The starting design is an 87-residue minibinder with three helices, modelled against a bacterial 4-oxalocrotonate tautomerase.

Target sequence: MPLVTVTLTKGKPQQYIEQVSGSINNALLESYMLPPNDLFQRFLQLEPGAFIYDRHYRGGPRSDDFILVEVKSNARRTEEKDAAFKSIVEHLSKSPGVRPEDVMIIFDSHSTAEDYSFGSGISANKN

Starting design: GLRRLKRQFKRFLKAQIKFFSQLKNDGWLEDDEARKHYKRVLKYDRRAKKIGGKDPRKSSRLLRRAERAFKKFQRAVRRFERRKRAQ

This is the structural model for those sequences.
């Protein structure tokens, strides 16, 4: 079950955060085999001096609107990750209007059911 | 009409949530048959939503295809689970 962490510079209104959240969720639903109502996201809103990134390394130019999207999940295939890269950027470009050059995406897809618990101390690997 | 179509979408979403909430784990993600059928669910559901009110009859037909694919998905998941228990 994916956990999404979004890192961005502090100062955006709550509506912007909700738009980013919805866009990423919709992208993962259509491209990343996300089941419905499997929504776990957190937003790290950092002071400008605490979010440091190169404006041009292998892309860009990156602006002050740069966002880092990390998706921690169990295994997906390469084609699903490739589709998710495109879908996340496409959705974000429409709502709230983040430029593709400002979206960096990292998948960490090595978890298995034995690696997490949804609560109550019960392993996700139990029947 | 459009109202009936919206109810059809709602019922299907609820059925999906119910099934996924009853699963003990997501081991089916490793099963090729289950993945194949779930990809078909996503395909037809997306097409049905894209059409929506533009052509409610076509949207409803596509949604029924998604529902049938979901039944096949559920069966594939159950077969996968039986194989896992037998090992």
């Amino acid at each position: 079950m994916p956990l999404v962490t979004v890192t961005l510079t502090k100062g955006k209104p709550q509506q912007y955060i909700e738009q980013v959240s919805g866009s990423i969720n919709n992208a993962l639903l259509e491209s990343y085999m996300l089941p419905p109502n499997d929504l776990f996201q957190r937003f790290l809103q950092l002071e400008p001096g605490a979010f440091i990134y190169d404006r041009h390394y292998r892309g860009g130019p990156r602006s002050d609107d740069f966002i880092l999207v990390e998706v921690k999940s169990n295994a997906r295939r390469t084609e699903e990750k490739d589709a998710a890269f495109k879908s996340i950027v496409e959705h974000l470009s429409k709502s709230p209007g983040v430029r593709p050059e400002d979206v960096m995406i990292i998948f960490d897809s090595h978890s298995t059911a034995e690696d997490y618990s949804f609560g109550s101390g019960i392993s996700a690997n139990k029947n | 009409g459009l109202r009936r179509l919206k109810r059809q979408f709602k019922r299907f979403l609820k059925a999906q949530i119910k099934f996924f909430s009853q699963l003990k784990n997501d081991g089916w993600l490793e099963d090729d048959e289950a993945r194949k059928h779930y990809k078909r669910v996503l395909k037809y559901d997306r097409r049905a939503k894209k059409i929506g009110g533009k052509d409610p009859r076509k949207s409803s037909r596509l949604l029924r295809r998604a529902e049938r694919a979901f039944k096949k998905f559920q069966r594939a998941v159950r077969r996968f689970e039986r194989r896992k228990r037998a090992q």

On the binder's first helix, Leu13, Ile17 and Phe20 gather around target Pro36. The loop that follows hydrogen-bonds to target Asn74 and Tyr116. The second helix lies across target Met33 and forms salt bridges with target Arg77, Glu79 and Glu80.

All structures and binding outcomes here are computer predictions, not measurements. Each variant is built from the best design so far, called the reference, and compared with it. Replacements are always in the binder.

## Position 22

Binder Gln22, in the first helix, has no steady target contact. Does p.Gln22Lys reduce binding?

No, predicted binding holds. Lysine finds no partner either, which may explain the indifference, although binder Asp26 gains a hydrogen bond to the backbone of target Met1. The reference stays.

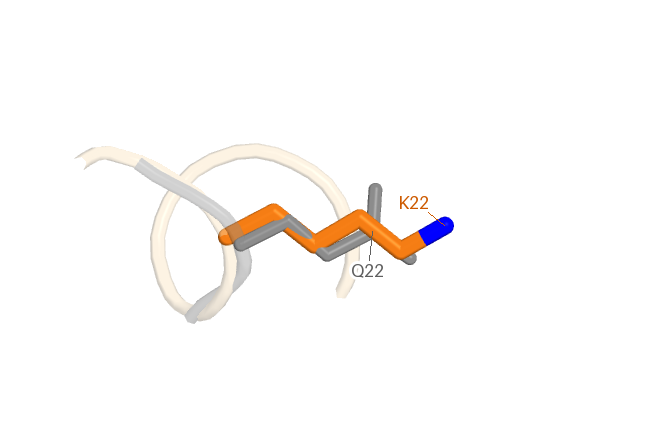
The p.Gln22Lys site, with the old side chain gray and the new one orange; target residues, blue in other close-ups, are too distant to appear. Only one of the repeated predictions is pictured each time, with dashes for its possible hydrogen bonds; the text goes by what most predictions agree on, which may be fewer bonds.

## Positions 28 and 45

Binder Trp28, in the loop, rests on target Met33, while Asp45, in the second helix, has no steady contact. Do p.Trp28Val and p.Asp45Arg together improve, impair or maintain binding?

They likely improve it, the model predicts, and this variant becomes the reference. Val28 gives up the methionine contact, Arg45 grazes target Leu29, and binder Asn25 gains hydrogen bonds to target Asn125. The loop may settle more favorably, but neither replacement can be credited alone.

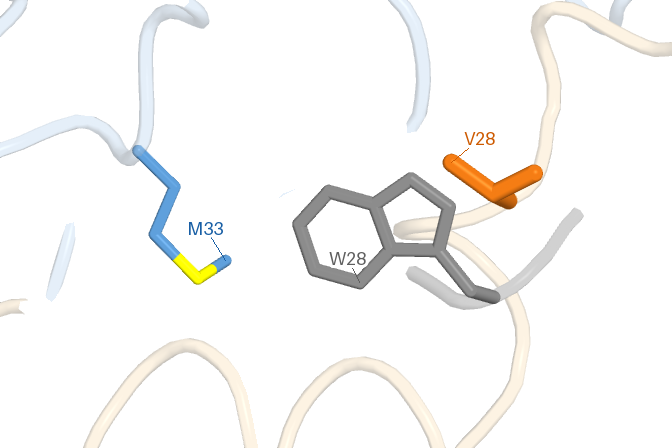
The p.Trp28Val site beside target Met33.

## Positions 20 and 29

Binder Phe20 lies against target Pro35 and Pro36, and binder Leu29, in the loop, against target Met33. Is p.Phe20Ile with p.Leu29Phe an upgrade or a downgrade?

A large predicted downgrade. The variant cannot be placed reliably on the target, so its contacts are unknown. Both positions remain hydrophobic, suggesting that shape matters at one or both.

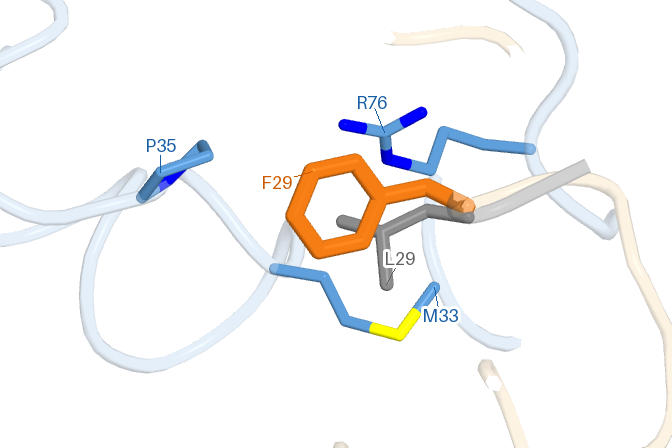
The p.Leu29Phe replacement laid onto the earlier design's pose, near target Met33, Pro35 and Arg76.

## Position 27

Gly27, in the binder's loop, only brushes target Ala113. Does p.Gly27Asp reduce binding?

No, it increases predicted binding and is carried forward. Asp27 hydrogen-bonds to target Asn74 and the backbone of target Ala113, and nestles against target Thr112 and Ala113. Its carboxylate probably anchors the loop, where binder Lys24 also gains a backbone hydrogen bond to target Lys126.

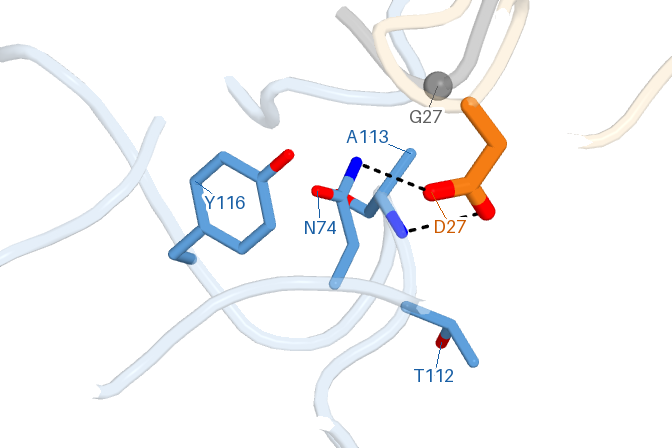
The p.Gly27Asp site among target Asn74, Thr112, Ala113 and Tyr116.

## Positions 23 and 24

In the binder's loop, Leu23 has no steady contact, while Lys24 leans on target Asn127 and pairs its backbone with those of target Lys126 and Asn127. Would you expect p.Leu23Tyr with p.Lys24Ser to improve, impair or maintain binding?

The pair is predicted to impair it. Tyr23 finds no partner, and Ser24 still touches target Asn127 but loses both backbone hydrogen bonds. Either replacement might have shifted the loop.

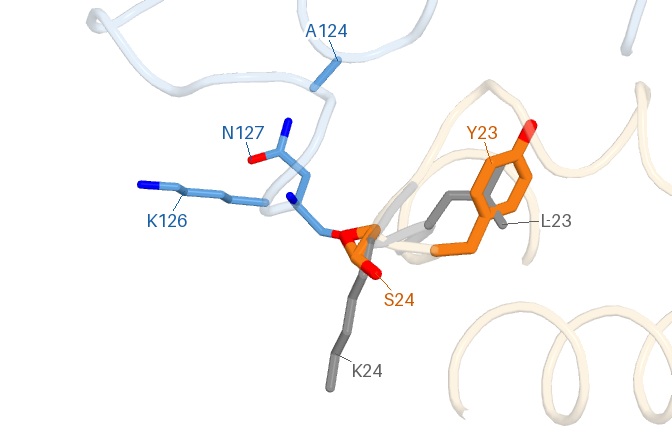
The p.Leu23Tyr and p.Lys24Ser sites near target Ala124, Lys126 and Asn127.

## Positions 81 and 84

Glu81 and Lys84, in the binder's third helix, make no lasting target contact. Is p.Glu81Leu with p.Lys84Ser an upgrade or a downgrade?

A predicted downgrade. Leu81 stays clear of the target, Ser84 skims target Asn127, and binder Lys24 loses its backbone bond to that residue. These small changes do not clearly explain the result.

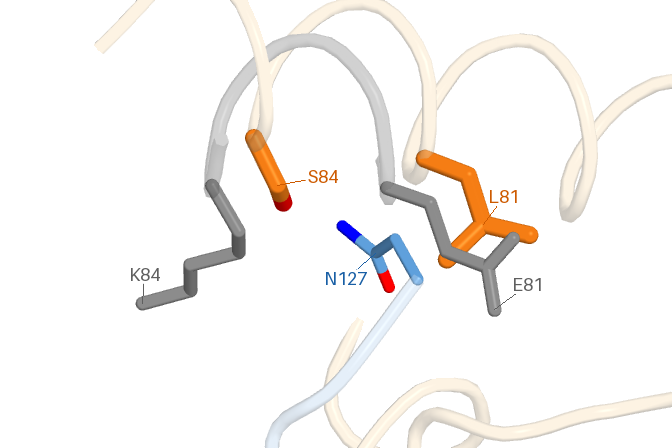
The p.Glu81Leu and p.Lys84Ser sites with target Asn127.

## Position 27, leucine

Binder Asp27 hydrogen-bonds to target Asn74 and Ala113. Does p.Asp27Leu reduce binding?

Yes, predicted binding falls sharply. Leucine still fits against target Thr112 and Ala113, but its side chain cannot hydrogen-bond. Binder Lys24 also loses both backbone bonds, and binder Leu13 leaves target Pro36. Packing alone seems insufficient to secure this loop.

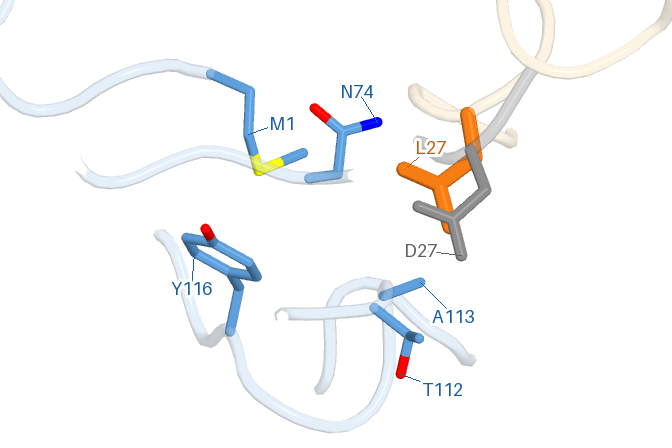
The p.Asp27Leu site among target Asn74, Thr112, Ala113 and Tyr116.

## Position 47

Arg47, in the binder's second helix, has no regular partner on the target. Does p.Arg47Lys improve, impair or maintain binding?

It is expected to maintain it, and the reference is unchanged. Lysine keeps the positive charge and likewise stays out of the interface, which probably explains the tolerance. Target Asn127 gains a contact with binder Arg85 and loses its backbone bond with binder Lys24.

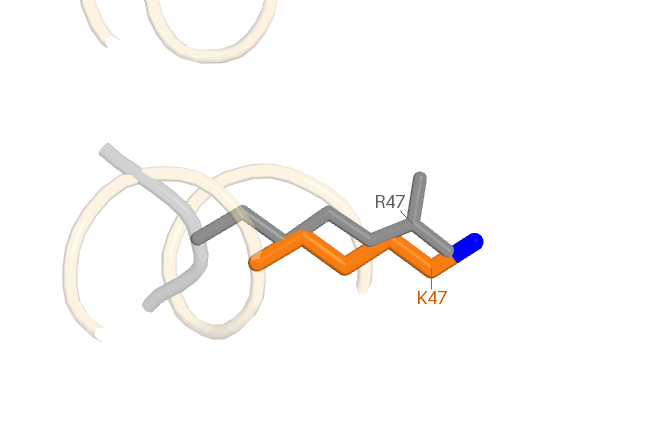
The p.Arg47Lys site, with no target residue near enough to draw.

## Position 27, asparagine

Binder Asp27 sits against target Thr112 and Ala113, hydrogen-bonded to the latter and to target Asn74. Is p.Asp27Asn an upgrade or a downgrade?

A downgrade in predicted binding. Though similar in size, asparagine keeps only the packing against target Ala113. Its neutral amide swaps one acceptor oxygen for a donor group. Together with glycine and leucine, this suggests that the site prefers a carboxylate.

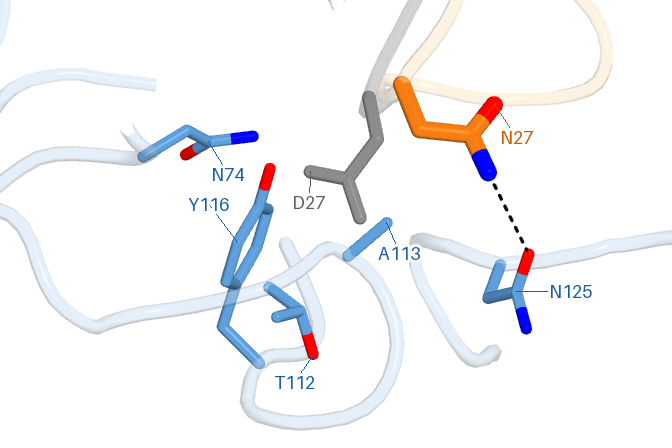
The p.Asp27Asn site with target Asn74, Thr112, Ala113, Tyr116 and Asn125.

## Position 46

Arg46, in the binder's second helix, forms a salt bridge with target Glu30. Does p.Arg46Asn reduce binding?

No, predicted binding increases, giving a new reference. Asn46 rests against target Glu30 and hydrogen-bonds to its backbone. Binder Arg45 now bonds to the backbone of target Leu29, and binder Gln16 reaches target Pro36. The shorter side chain may let the helix sit more snugly.

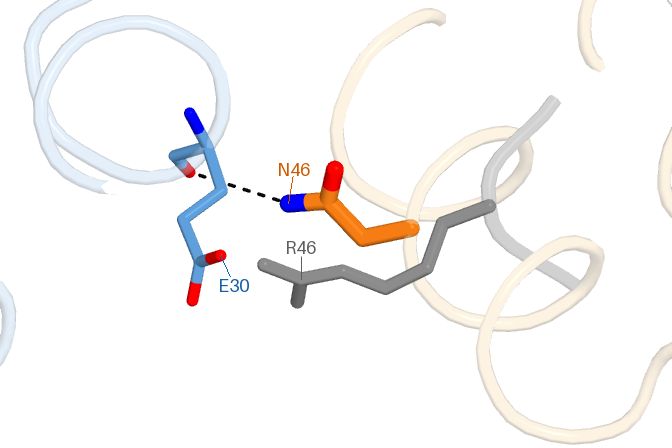
The p.Arg46Asn site beside target Glu30.

## Positions 42 and 74

Binder Leu42, in the second helix, touches target Met33, while binder Gln74, in the third, has no steady contact. Will p.Leu42Gln with p.Gln74Glu improve, impair or maintain binding?

The prediction is an improvement, and both enter the reference. Gln42 keeps the methionine contact and hydrogen-bonds to the backbone of target Glu30, Tyr32 and Met33. Binder Tyr38 gains a bond to the backbone of target Leu34. Binder Glu74 finds no partner, so the new amide at 42 is the likelier cause, though it is never tested alone.

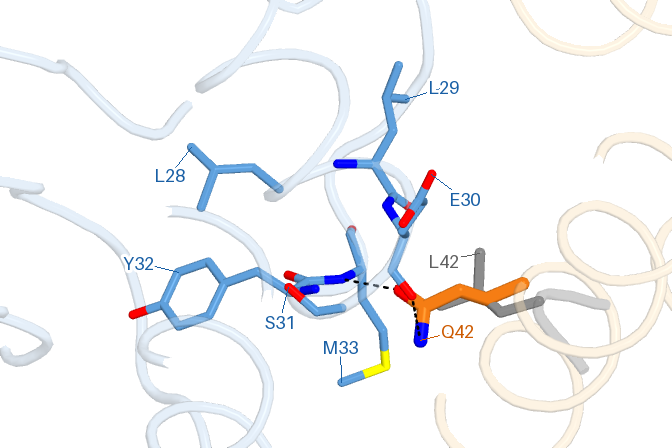
The p.Leu42Gln site along target Leu28 through Met33.

## Position 38

Tyr38, in the binder's second helix, presses on target Met33 and bonds to the backbone of target Leu34. Is p.Tyr38Leu an upgrade or a downgrade?

Neither; it is a predicted sideways move, and the reference keeps tyrosine. Leucine loses the hydrogen bond but retains the methionine contact, while binder Leu29 picks up target Arg76. Hydrophobic packing may be this position's main job.

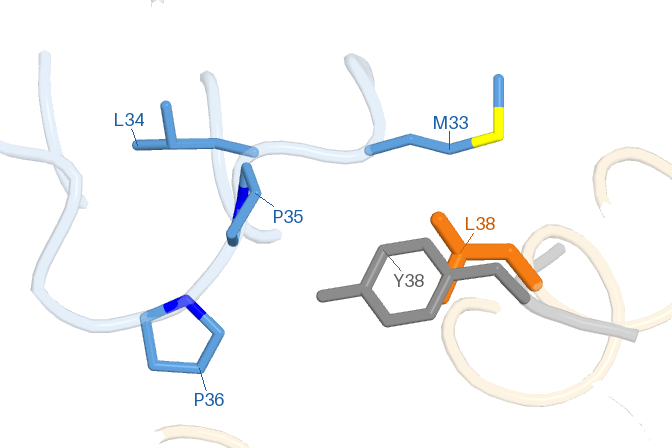
The p.Tyr38Leu site beside target Met33 through Pro36.

## Positions 27 and 42

Binder Asp27 hydrogen-bonds to target Asn74 and Ala113, and binder Gln42 to the target backbone at Glu30, Tyr32 and Met33. Does p.Asp27Trp with p.Gln42Arg reduce binding?

Yes, predicted binding drops steeply, and no dependable arrangement of the complex emerges. The bulkier side chains may disrupt both sets of hydrogen bonds, but their separate effects are unknown.

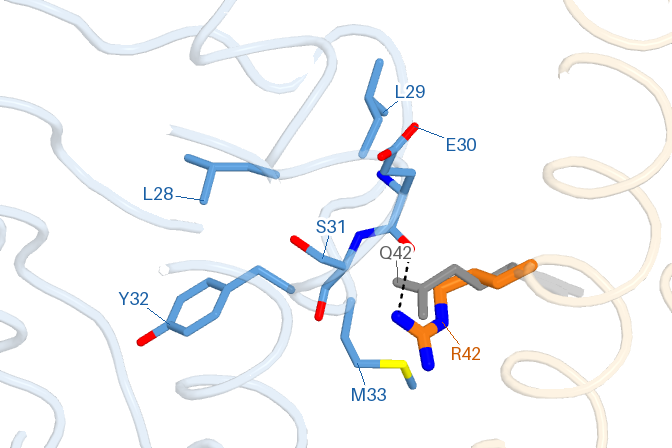
The p.Gln42Arg site with target Leu28 through Met33.

## Position 20

Phe20, in the binder's first helix, covers target Pro35 and Pro36. Would p.Phe20Tyr improve, impair or maintain binding?

It is predicted to impair it. Tyrosine still covers both prolines, but binder Ile17 slips off target Pro36, and binder Lys24 and Tyr38 lose hydrogen bonds. Accommodating the added hydroxyl may nudge the binder out of position.

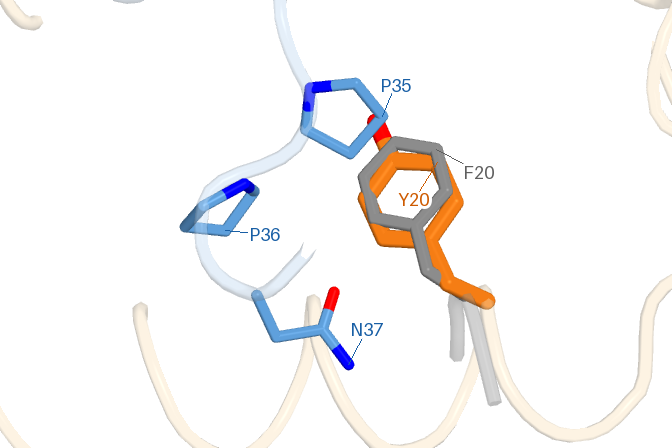
The p.Phe20Tyr site near target Pro35, Pro36 and Asn37.

## Position 35

Arg35, in the binder's second helix, forms a salt bridge with target Glu80 and lies against target Met33 and the like-charged Arg77. Is p.Arg35Met an upgrade or a downgrade?

A large downgrade in predicted binding. Methionine preserves both packing contacts but has no charge. Losing the salt bridge apparently outweighs any relief from repulsion.

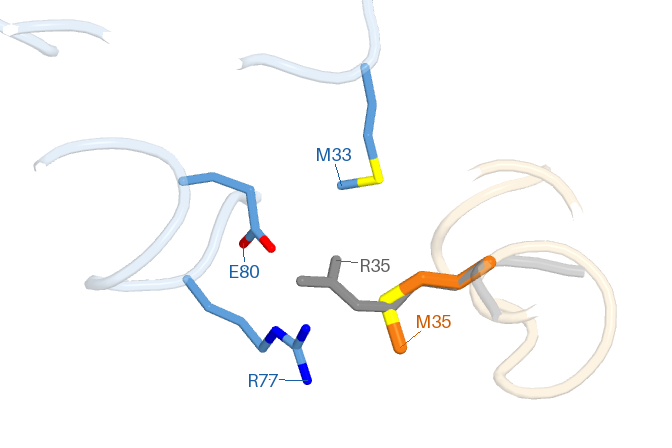
The p.Arg35Met site among target Met33, Arg77 and Glu80.

## Positions 17 and 35

Binder Ile17, in the first helix, touches target Pro36 and Asn37, while binder Arg35 meets target Met33, Arg77 and Glu80. Does p.Ile17Ser with p.Arg35Lys reduce binding?

Yes, the predicted loss is large. Ser17 hydrogen-bonds to target Asn37 but leaves the proline. Lys35 keeps the salt bridge but loses target Arg77, and binder Asp27 loses its bond to target Asn74. Reduced packing at either replaced position could be responsible; the salt bridge alone does not protect this variant.

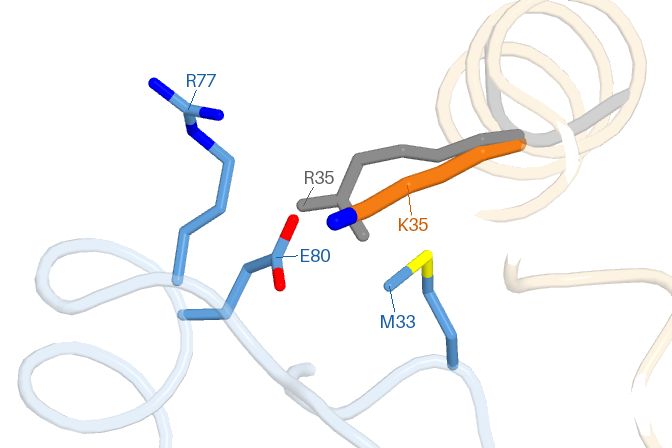
The p.Arg35Lys site among target Met33, Arg77 and Glu80.

## What the predictions favor

The best design carries p.Gly27Asp, p.Trp28Val, p.Leu42Gln, p.Asp45Arg, p.Arg46Asn and p.Gln74Glu. Its interface is confidently modelled, and its predicted binding is far better than the starting design's.

Final design: GLRRLKRQFKRFLKAQIKFFSQLKNDDVLEDDEARKHYKRVQKYRNRAKKIGGKDPRKSSRLLRRAERAFKKFERAVRRFERRKRAQ

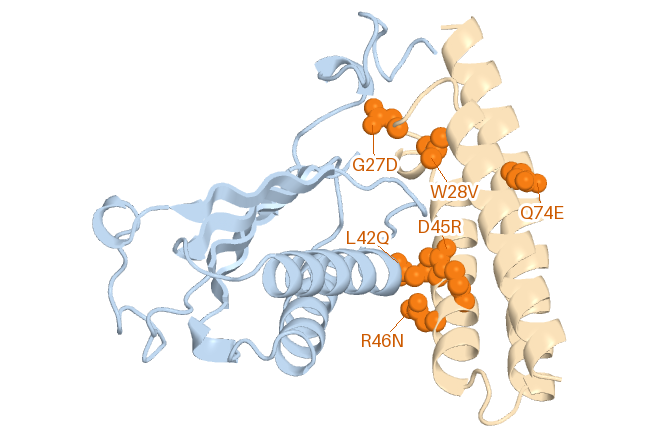
The final complex, with the target pale blue, the binder pale orange and side chains that differ from the start as orange spheres.

The predictions favor hydrophobic cover for target Pro35 and Pro36, supplied by binder Leu13, Ile17 and Phe20, and for target Met33, where binder position 38 accepts tyrosine or leucine. In the loop, they favor aspartate at 27 and intact backbone pairing at 24. Along the second helix, they favor amides at 42 and 46 that bond to the target's backbone, and arginine at 35 facing target Glu80, flanked by the untested salt bridges of binder Asp32 and Lys39.

They disfavor removing the charge at binder position 27 or 35, or adding a hydroxyl at 20. Paired replacements also caution against enlarging 27 and 42 together, or shortening 17 and 35 together.